Substitutions in a minibinder against pleiotropic regulatory locus 1 like protein

The binder covers a patch of strands and neighbouring loops on the pleiotropic regulatory locus 1 like protein from Pentapetalae, a surface that mixes aromatic, aliphatic and charged side chains. The starting minibinder, 76 residues long, meets it with a short strand, the flanking loops and two helices. Every structure and change in binding described here comes from computation, and none has been measured.

Target: MATLTHHKKSVRALAQHPSENCFASASADNIKKFNLPKGEFLHNMLSQQKTIINAMAVNEEGVMVTGGDNGSLWFWDWKSGHNFQQAQTIVQPGSLDSEAGIYAISYDVTGSRLITCEADKTIKMWKEDEMATPETHPVHFKPPKDIRRF

Starting design: QPFRMKQIGPETDEPFIRDLIRLIRRLIRRIREAKKDGKLSKKEKRRRIRRLRRRLKRIIKVLRKQIKQYLKRKRQ

The predicted pose of the binder on its target:
Amino acid sequence: MATLTHHKKSVRALAQHPSENCFASASADNIKKFNLPKGEFLHNMLSQQKTIINAMAVNEEGVMVTGGDNGSLWFWDWKSGHNFQQAQTIVQPGSLDSEAGIYAISYDVTGSRLITCEADKTIKMWKEDEMATPETHPVHFKPPKDIRRF
Amino acid sequence: QPFRMKQIGPETDEPFIRDLIRLIRRLIRRIREAKKDGKLSKKEKRRRIRRLRRRLKRIIKVLRKQIKQYLKRKRQ
Repeated sequence: MATLTHHKKSVRALAQHPSENCFASASADNIKKFNLPKGEFLHNMLSQQKTIINAMAVNEEGVMVTGGDNGSLWFWDWKSGHNFQQAQTIVQPGSLDSEAGIYAISYDVTGSRLITCEADKTIKMWKEDEMATPETHPVHFKPPKDIRRF
Repeated sequence: QPFRMKQIGPETDEPFIRDLIRLIRRLIRRIREAKKDGKLSKKEKRRRIRRLRRRLKRIIKVLRKQIKQYLKRKRQ
């Protein structure tokens, strides 16, 4: 039995890569990747999502998604660790904003569809946007203010 | 980069079947490209092609099941 103690905060989310023998784990401040079977630390992906991360998933194309307790959905390139999309769920009518949280995430068999389970008692379905381009859906990346936290 | 997600409502069978066919075509193209890639070692080519073929086989199984379900549902 081996115990990995790299995270400094509670670890609530895990995703295994579907075809590579490695996994990622998330705490509120960091996403970390490890190889298998040895469990060697590979690298950090600094989380600027600023929320407890409850759920993660990775598809065959290397798109990782992280679901936040605040309802945020962030999409990352697995290989580079680059965040390329930030989305936010909307609570159903009559629900409080505090009920926005994402608790579970899964890709479907194609990797182009996503299912999110949410605190407002909804299940949402998401699909790859075939019409999206960098020109129509630009990513606004903000560098970390305090890079020493890497 | 172009892999962006949008929220959707319930789908009928036809869009999913179409997406499965598109994925199969893409996987076949990737296998063909991996065979021709002069930058990959022989070991890397074999590993990559094996992985792509395994995924292709799985997706074909899903497609066959979906078509069968689609045809059954239309008869009702």

The binder's strand region pairs backbone to backbone with target M125, K127 and D129. Its first helix lies by target T110, R113 and E130, and its second reaches E60, E61 and V109. Each variant is made from the working design, the best so far, and compared with it.

R4K, in the loop before the strand, is predicted to leave binding about the same. Lysine keeps the backbone hydrogen bond with target D129 and the contact with Q85, but lacks arginine's contact with A132 and its hydrogen bonds to the F84 and H137 backbones. A new salt bridge from binder K6 to target D129 may offset the loss.

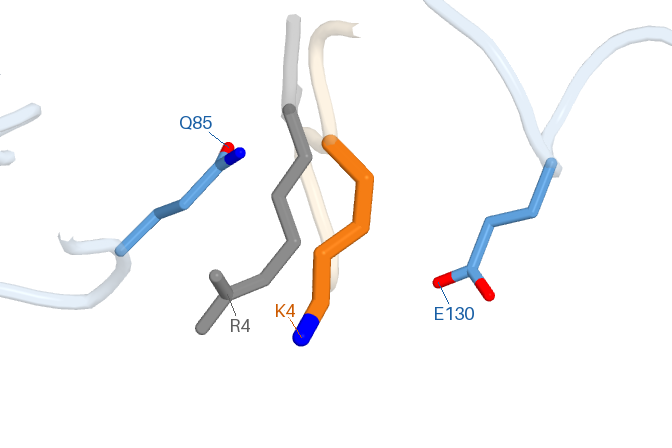
R4K near target Q85 and E130, with the old binder laid onto the new pose, the old side chain gray, the new one orange and target residues blue. In every panel, a dashed line is a polar contact in that particular model; only those that persist from model to model count as bonds in the text.

F16D, in the first helix, makes no real difference to predicted binding. Phenylalanine rests against target T110 and R113, whereas aspartate only grazes R113, which suggests that the ring contributes little.

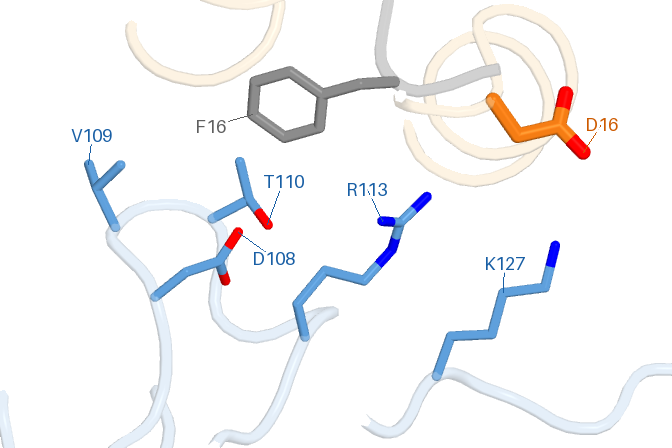
F16D beside target V109, T110 and R113.

Together, M5L and D19Y are predicted to weaken binding. In the working design, M5 lies against target F75, R113 and W126 through E128, while binder D19 forms salt bridges with target R113 and K127. The variant cannot be placed reliably on the target, so its contacts offer no explanation.

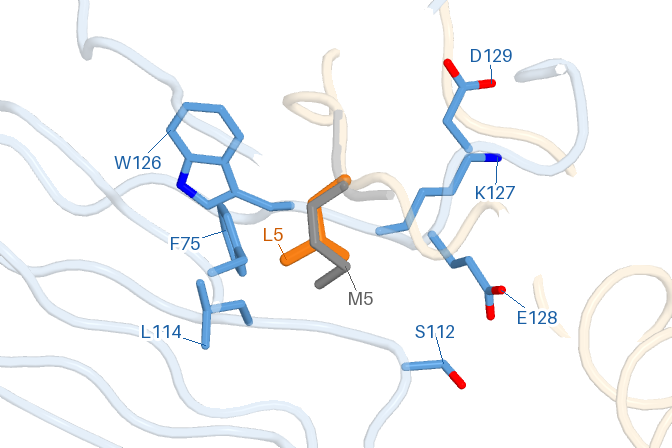
M5L among target F75, L114 and W126.

M5W is predicted to strengthen binding greatly, and this variant becomes the working design. Tryptophan keeps methionine's contacts with target F75 and W126 through E128, along with the backbone hydrogen bond to Q85. It gives up target R113 but reaches V63, Y107, S112 and L114. The broad indole ring probably fills a largely hydrophobic pocket that the slender methionine only partly occupies.

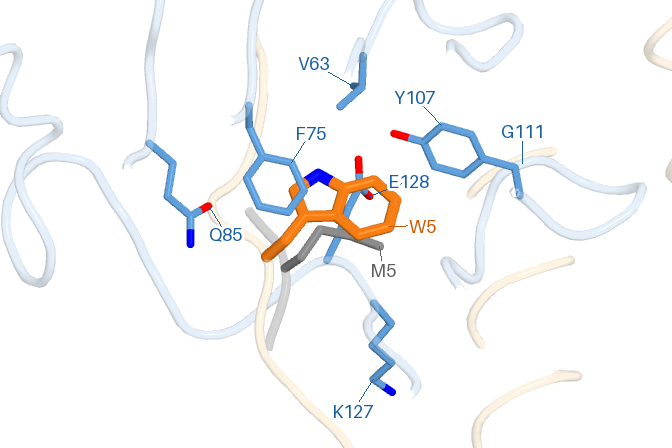
M5W among target V63, F75, Y107 and E128.

At the next strand position, K6W is predicted to weaken binding. The backbone bond to target K127 survives, but lysine's salt bridge with D129 gives way to ring contacts with D129, H137 and V139. Binder E11 also loses its salt bridge to target K127. The added packing apparently does not repay the lost charge pairs.

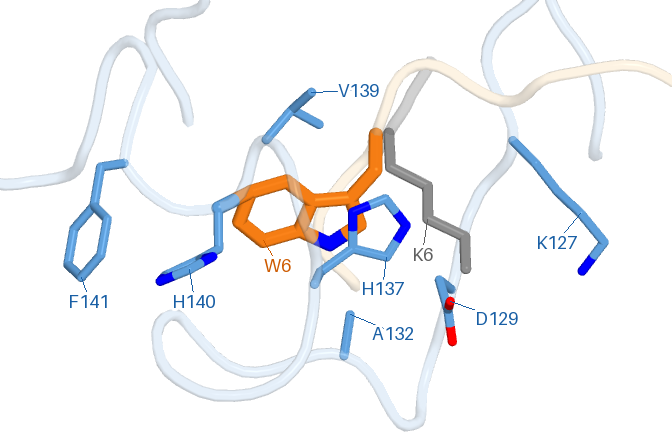
K6W near target D129, H137 and V139.

R4K, now alongside W5, leaves predicted binding essentially unchanged. Lysine loses arginine's contact with target A132 but still touches Q85 and pairs with the D129 backbone, an interaction that needs no particular side chain.

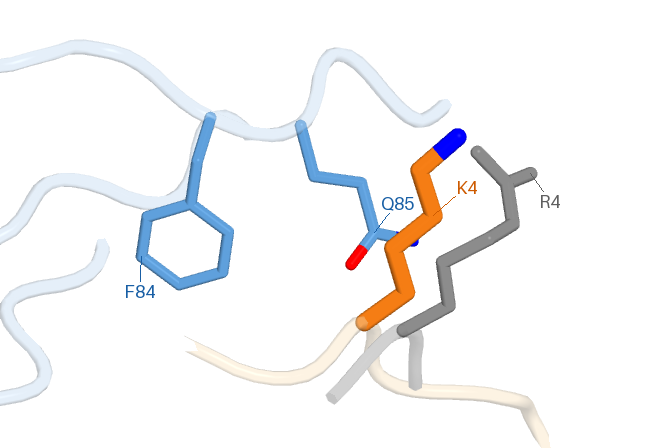
R4K near target F84 and Q85, with the old binder laid onto the new pose.

The combination of E11Q and L20E is predicted to weaken binding sharply. In the loop after the strand, E11 has salt bridges with target R113 and K127, whereas neutral glutamine offers only a hydrogen bond to R113. Binder position 20 trades packing against target T110 for a salt bridge with R113, the pose shifts, and binder D19 loses its own bridge to that arginine. The placement of the acidic groups seems to matter, though either substitution could be responsible.

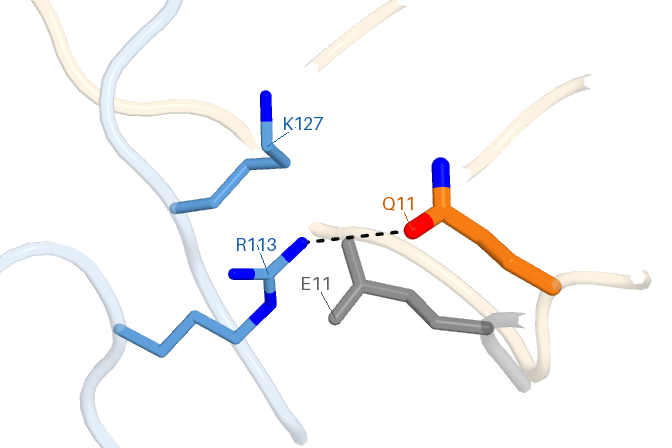
E11Q beside target R113 and K127.

W5S is predicted to weaken binding greatly. Of tryptophan's many partners, serine retains only target F75 and the backbone hydrogen bond to Q85. The binder shifts, and several salt bridges elsewhere break. This single substitution supports the idea that a large side chain at position 5 anchors the interface.

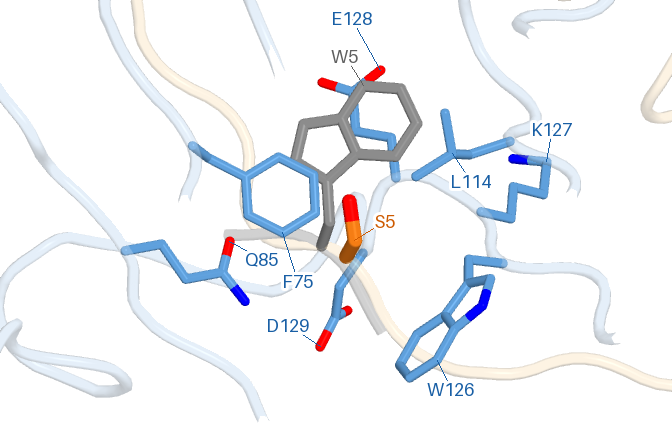
W5S among target F75, Q85, L114 and W126.

A variant with R22E and L23R in the first helix is predicted to bind far more weakly. Reversing the charge at binder position 22 removes the salt bridge with target E130 and leaves no lasting contact. Binder R23 gains a bridge to target E61, which leucine hardly reaches, but binder E11 and R26 lose theirs to target K127 and E128, respectively. An acid near E130 is plausibly unfavorable, although its effect is not isolated.

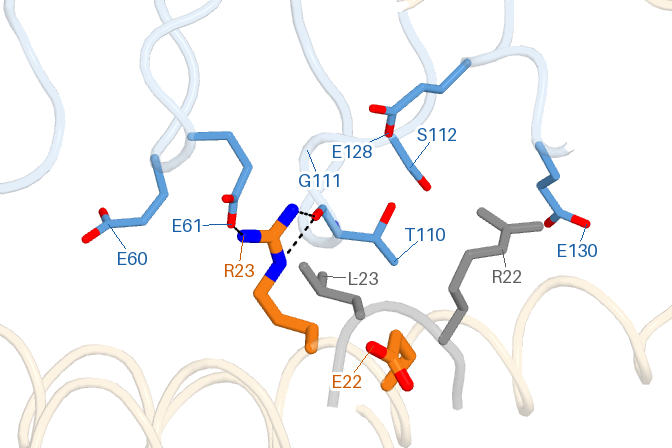
R22E and L23R near target E61, T110 and E130.

Pairing I8T with R22S is also predicted to weaken binding by a wide margin. Threonine preserves isoleucine's backbone bond with target M125 and its packing against M125 through K127, while serine lets go of target E130. The lost salt bridge is a likely cause, but a smaller, more polar side chain at binder position 8 may carry its own cost.

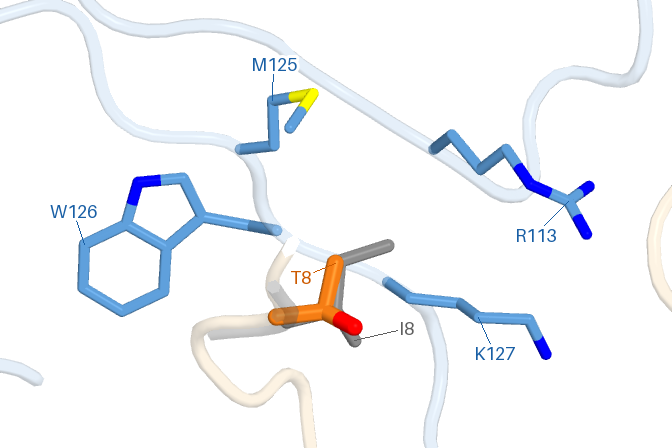
I8T beside target M125, W126 and K127.

With Q7I and D19Q, predicted binding weakens greatly. Isoleucine lies against target K124 and W126 as glutamine does. At binder position 19, salt bridges with target R113 and K127 become hydrogen bonds with S112 and R113. The contacts point toward the lost negative charge, without ruling out a share for Q7I.

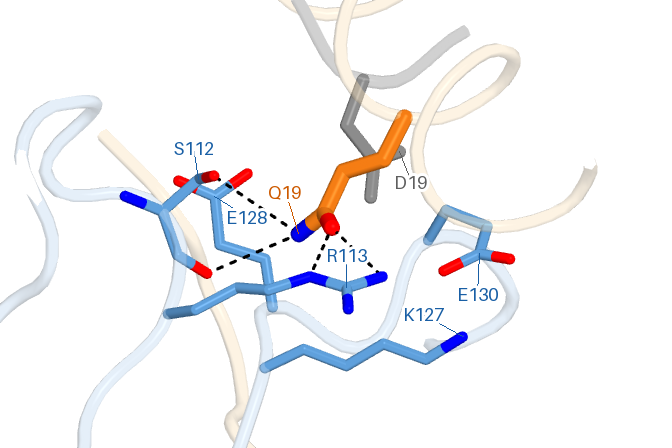
D19Q near target S112, R113 and K127.

R55H and I59V, both in the second helix, are predicted to strengthen binding, and they join W5 in the working design. Histidine gives up arginine's salt bridges with target E60 and E61, stays against E60, and adds packing with T110 and a hydrogen bond to its backbone. Valine only brushes T110, where isoleucine makes fuller contact. The smaller pair may fit these target loops better, but neither substitution can be credited alone.

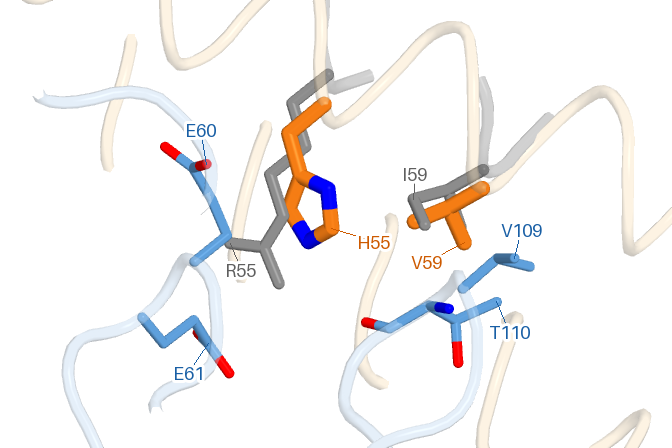
R55H and I59V near target E60, E61 and T110.

F3P with K45R has no clear effect on predicted binding. In the binder's opening loop, phenylalanine's contact with target P134 is exchanged for proline's with E128. Binder position 45, in the second helix, makes no persistent contact as either lysine or arginine.

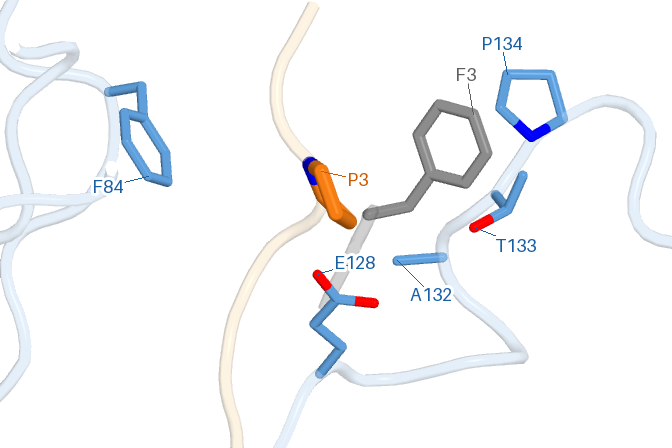
F3P near target E128 and P134.

Made in this working design, R4K is again neutral for predicted binding. Contacts with target A132 and H137 disappear, while those with Q85 and the D129 backbone remain. Binder H55 also loses its hydrogen bond to target T110, so that bond may not be essential.

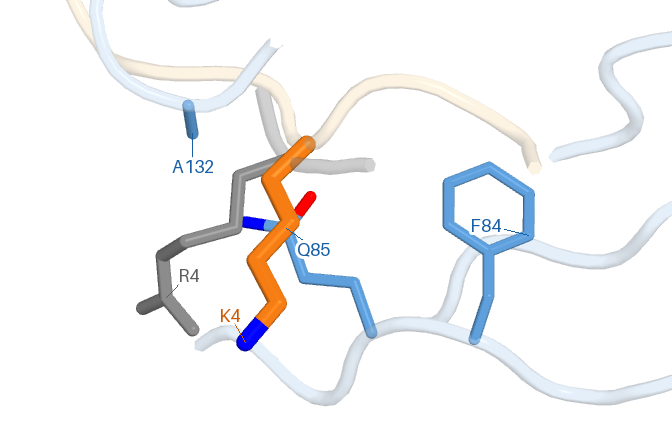
R4K near target F84, Q85 and A132, with the old binder laid onto the new pose.

Predicted binding holds steady with Q7R and R58Q. Arginine at binder position 7 takes over glutamine's contacts with target K124 and W126, and position 58 only skims target V109 before and after.

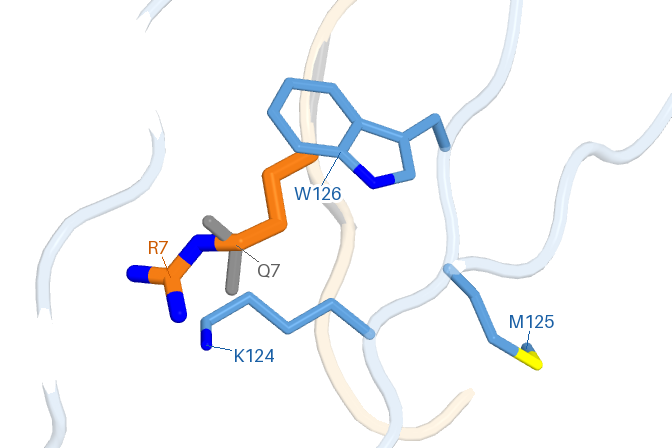
Q7R beside target K124, M125 and W126.

Q7A likewise leaves predicted binding about where it is. Alanine still touches target W126 but no longer reaches K124, so a long side chain seems unnecessary here. This tolerance makes D19Q the likelier cause of the earlier loss with Q7I.

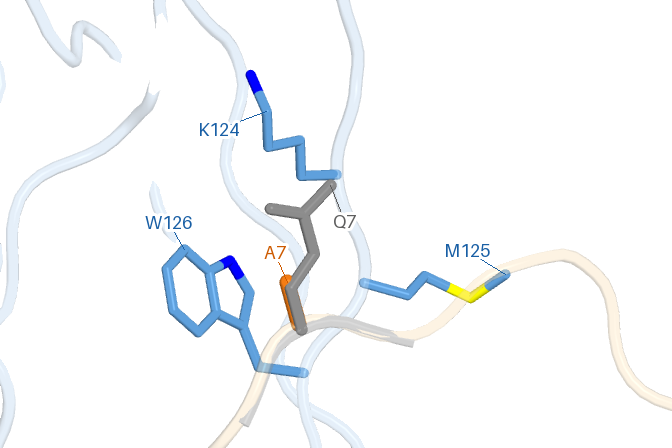
Q7A beside target K124, M125 and W126.

P15W combined with H55K is predicted to weaken binding severely. In the first helix, proline lightly touches target R113 and K127, and tryptophan finds no stable partner. Lysine keeps the hydrogen bond to the target T110 backbone but exchanges packing against E60 and T110 for a salt bridge with E61. The pose shifts, and the contacts do not show which substitution drives the loss.

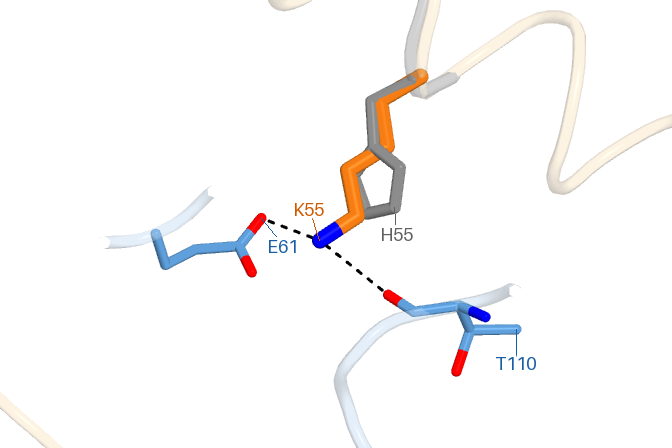
H55K near target E61 and T110, with the old binder laid onto the new pose.

The best design overall carries M5W, R55H and I59V. It is predicted to bind far more strongly than the starting design, and its interface is modelled with confidence.

Final design: QPFRWKQIGPETDEPFIRDLIRLIRRLIRRIREAKKDGKLSKKEKRRRIRRLRRHLKRVIKVLRKQIKQYLKRKRQ

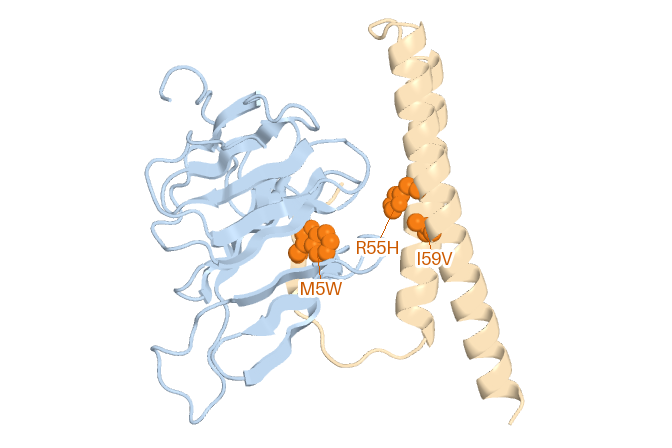
The final complex, with the target pale blue, the binder pale orange and the side chains that differ from the start shown as orange spheres.

Against this target, the predictions favor a binder strand that pairs with the backbone of target M125, K127 and D129 and places tryptophan at position 5 among target V63, F75, Y107, L114 and W126. Around that anchor they favor complementary charges: acids at binder positions 11 and 19 facing target R113 and K127, and arginine at binder position 22 facing target E130. These charge preferences are inferred from paired substitutions, as is the preference for binder H55 with V59 beside target E60 and T110.

Binder positions 3, 4, 7, 16, 45 and 58 each accept a substitution with little predicted effect. The changes to avoid are a small side chain at position 5, tryptophan in place of K6, combinations that remove or reverse the charges at 11, 19 or 22, and P15W together with H55K. A new salt bridge is no assurance of stronger predicted binding, especially when existing contacts are lost as it forms.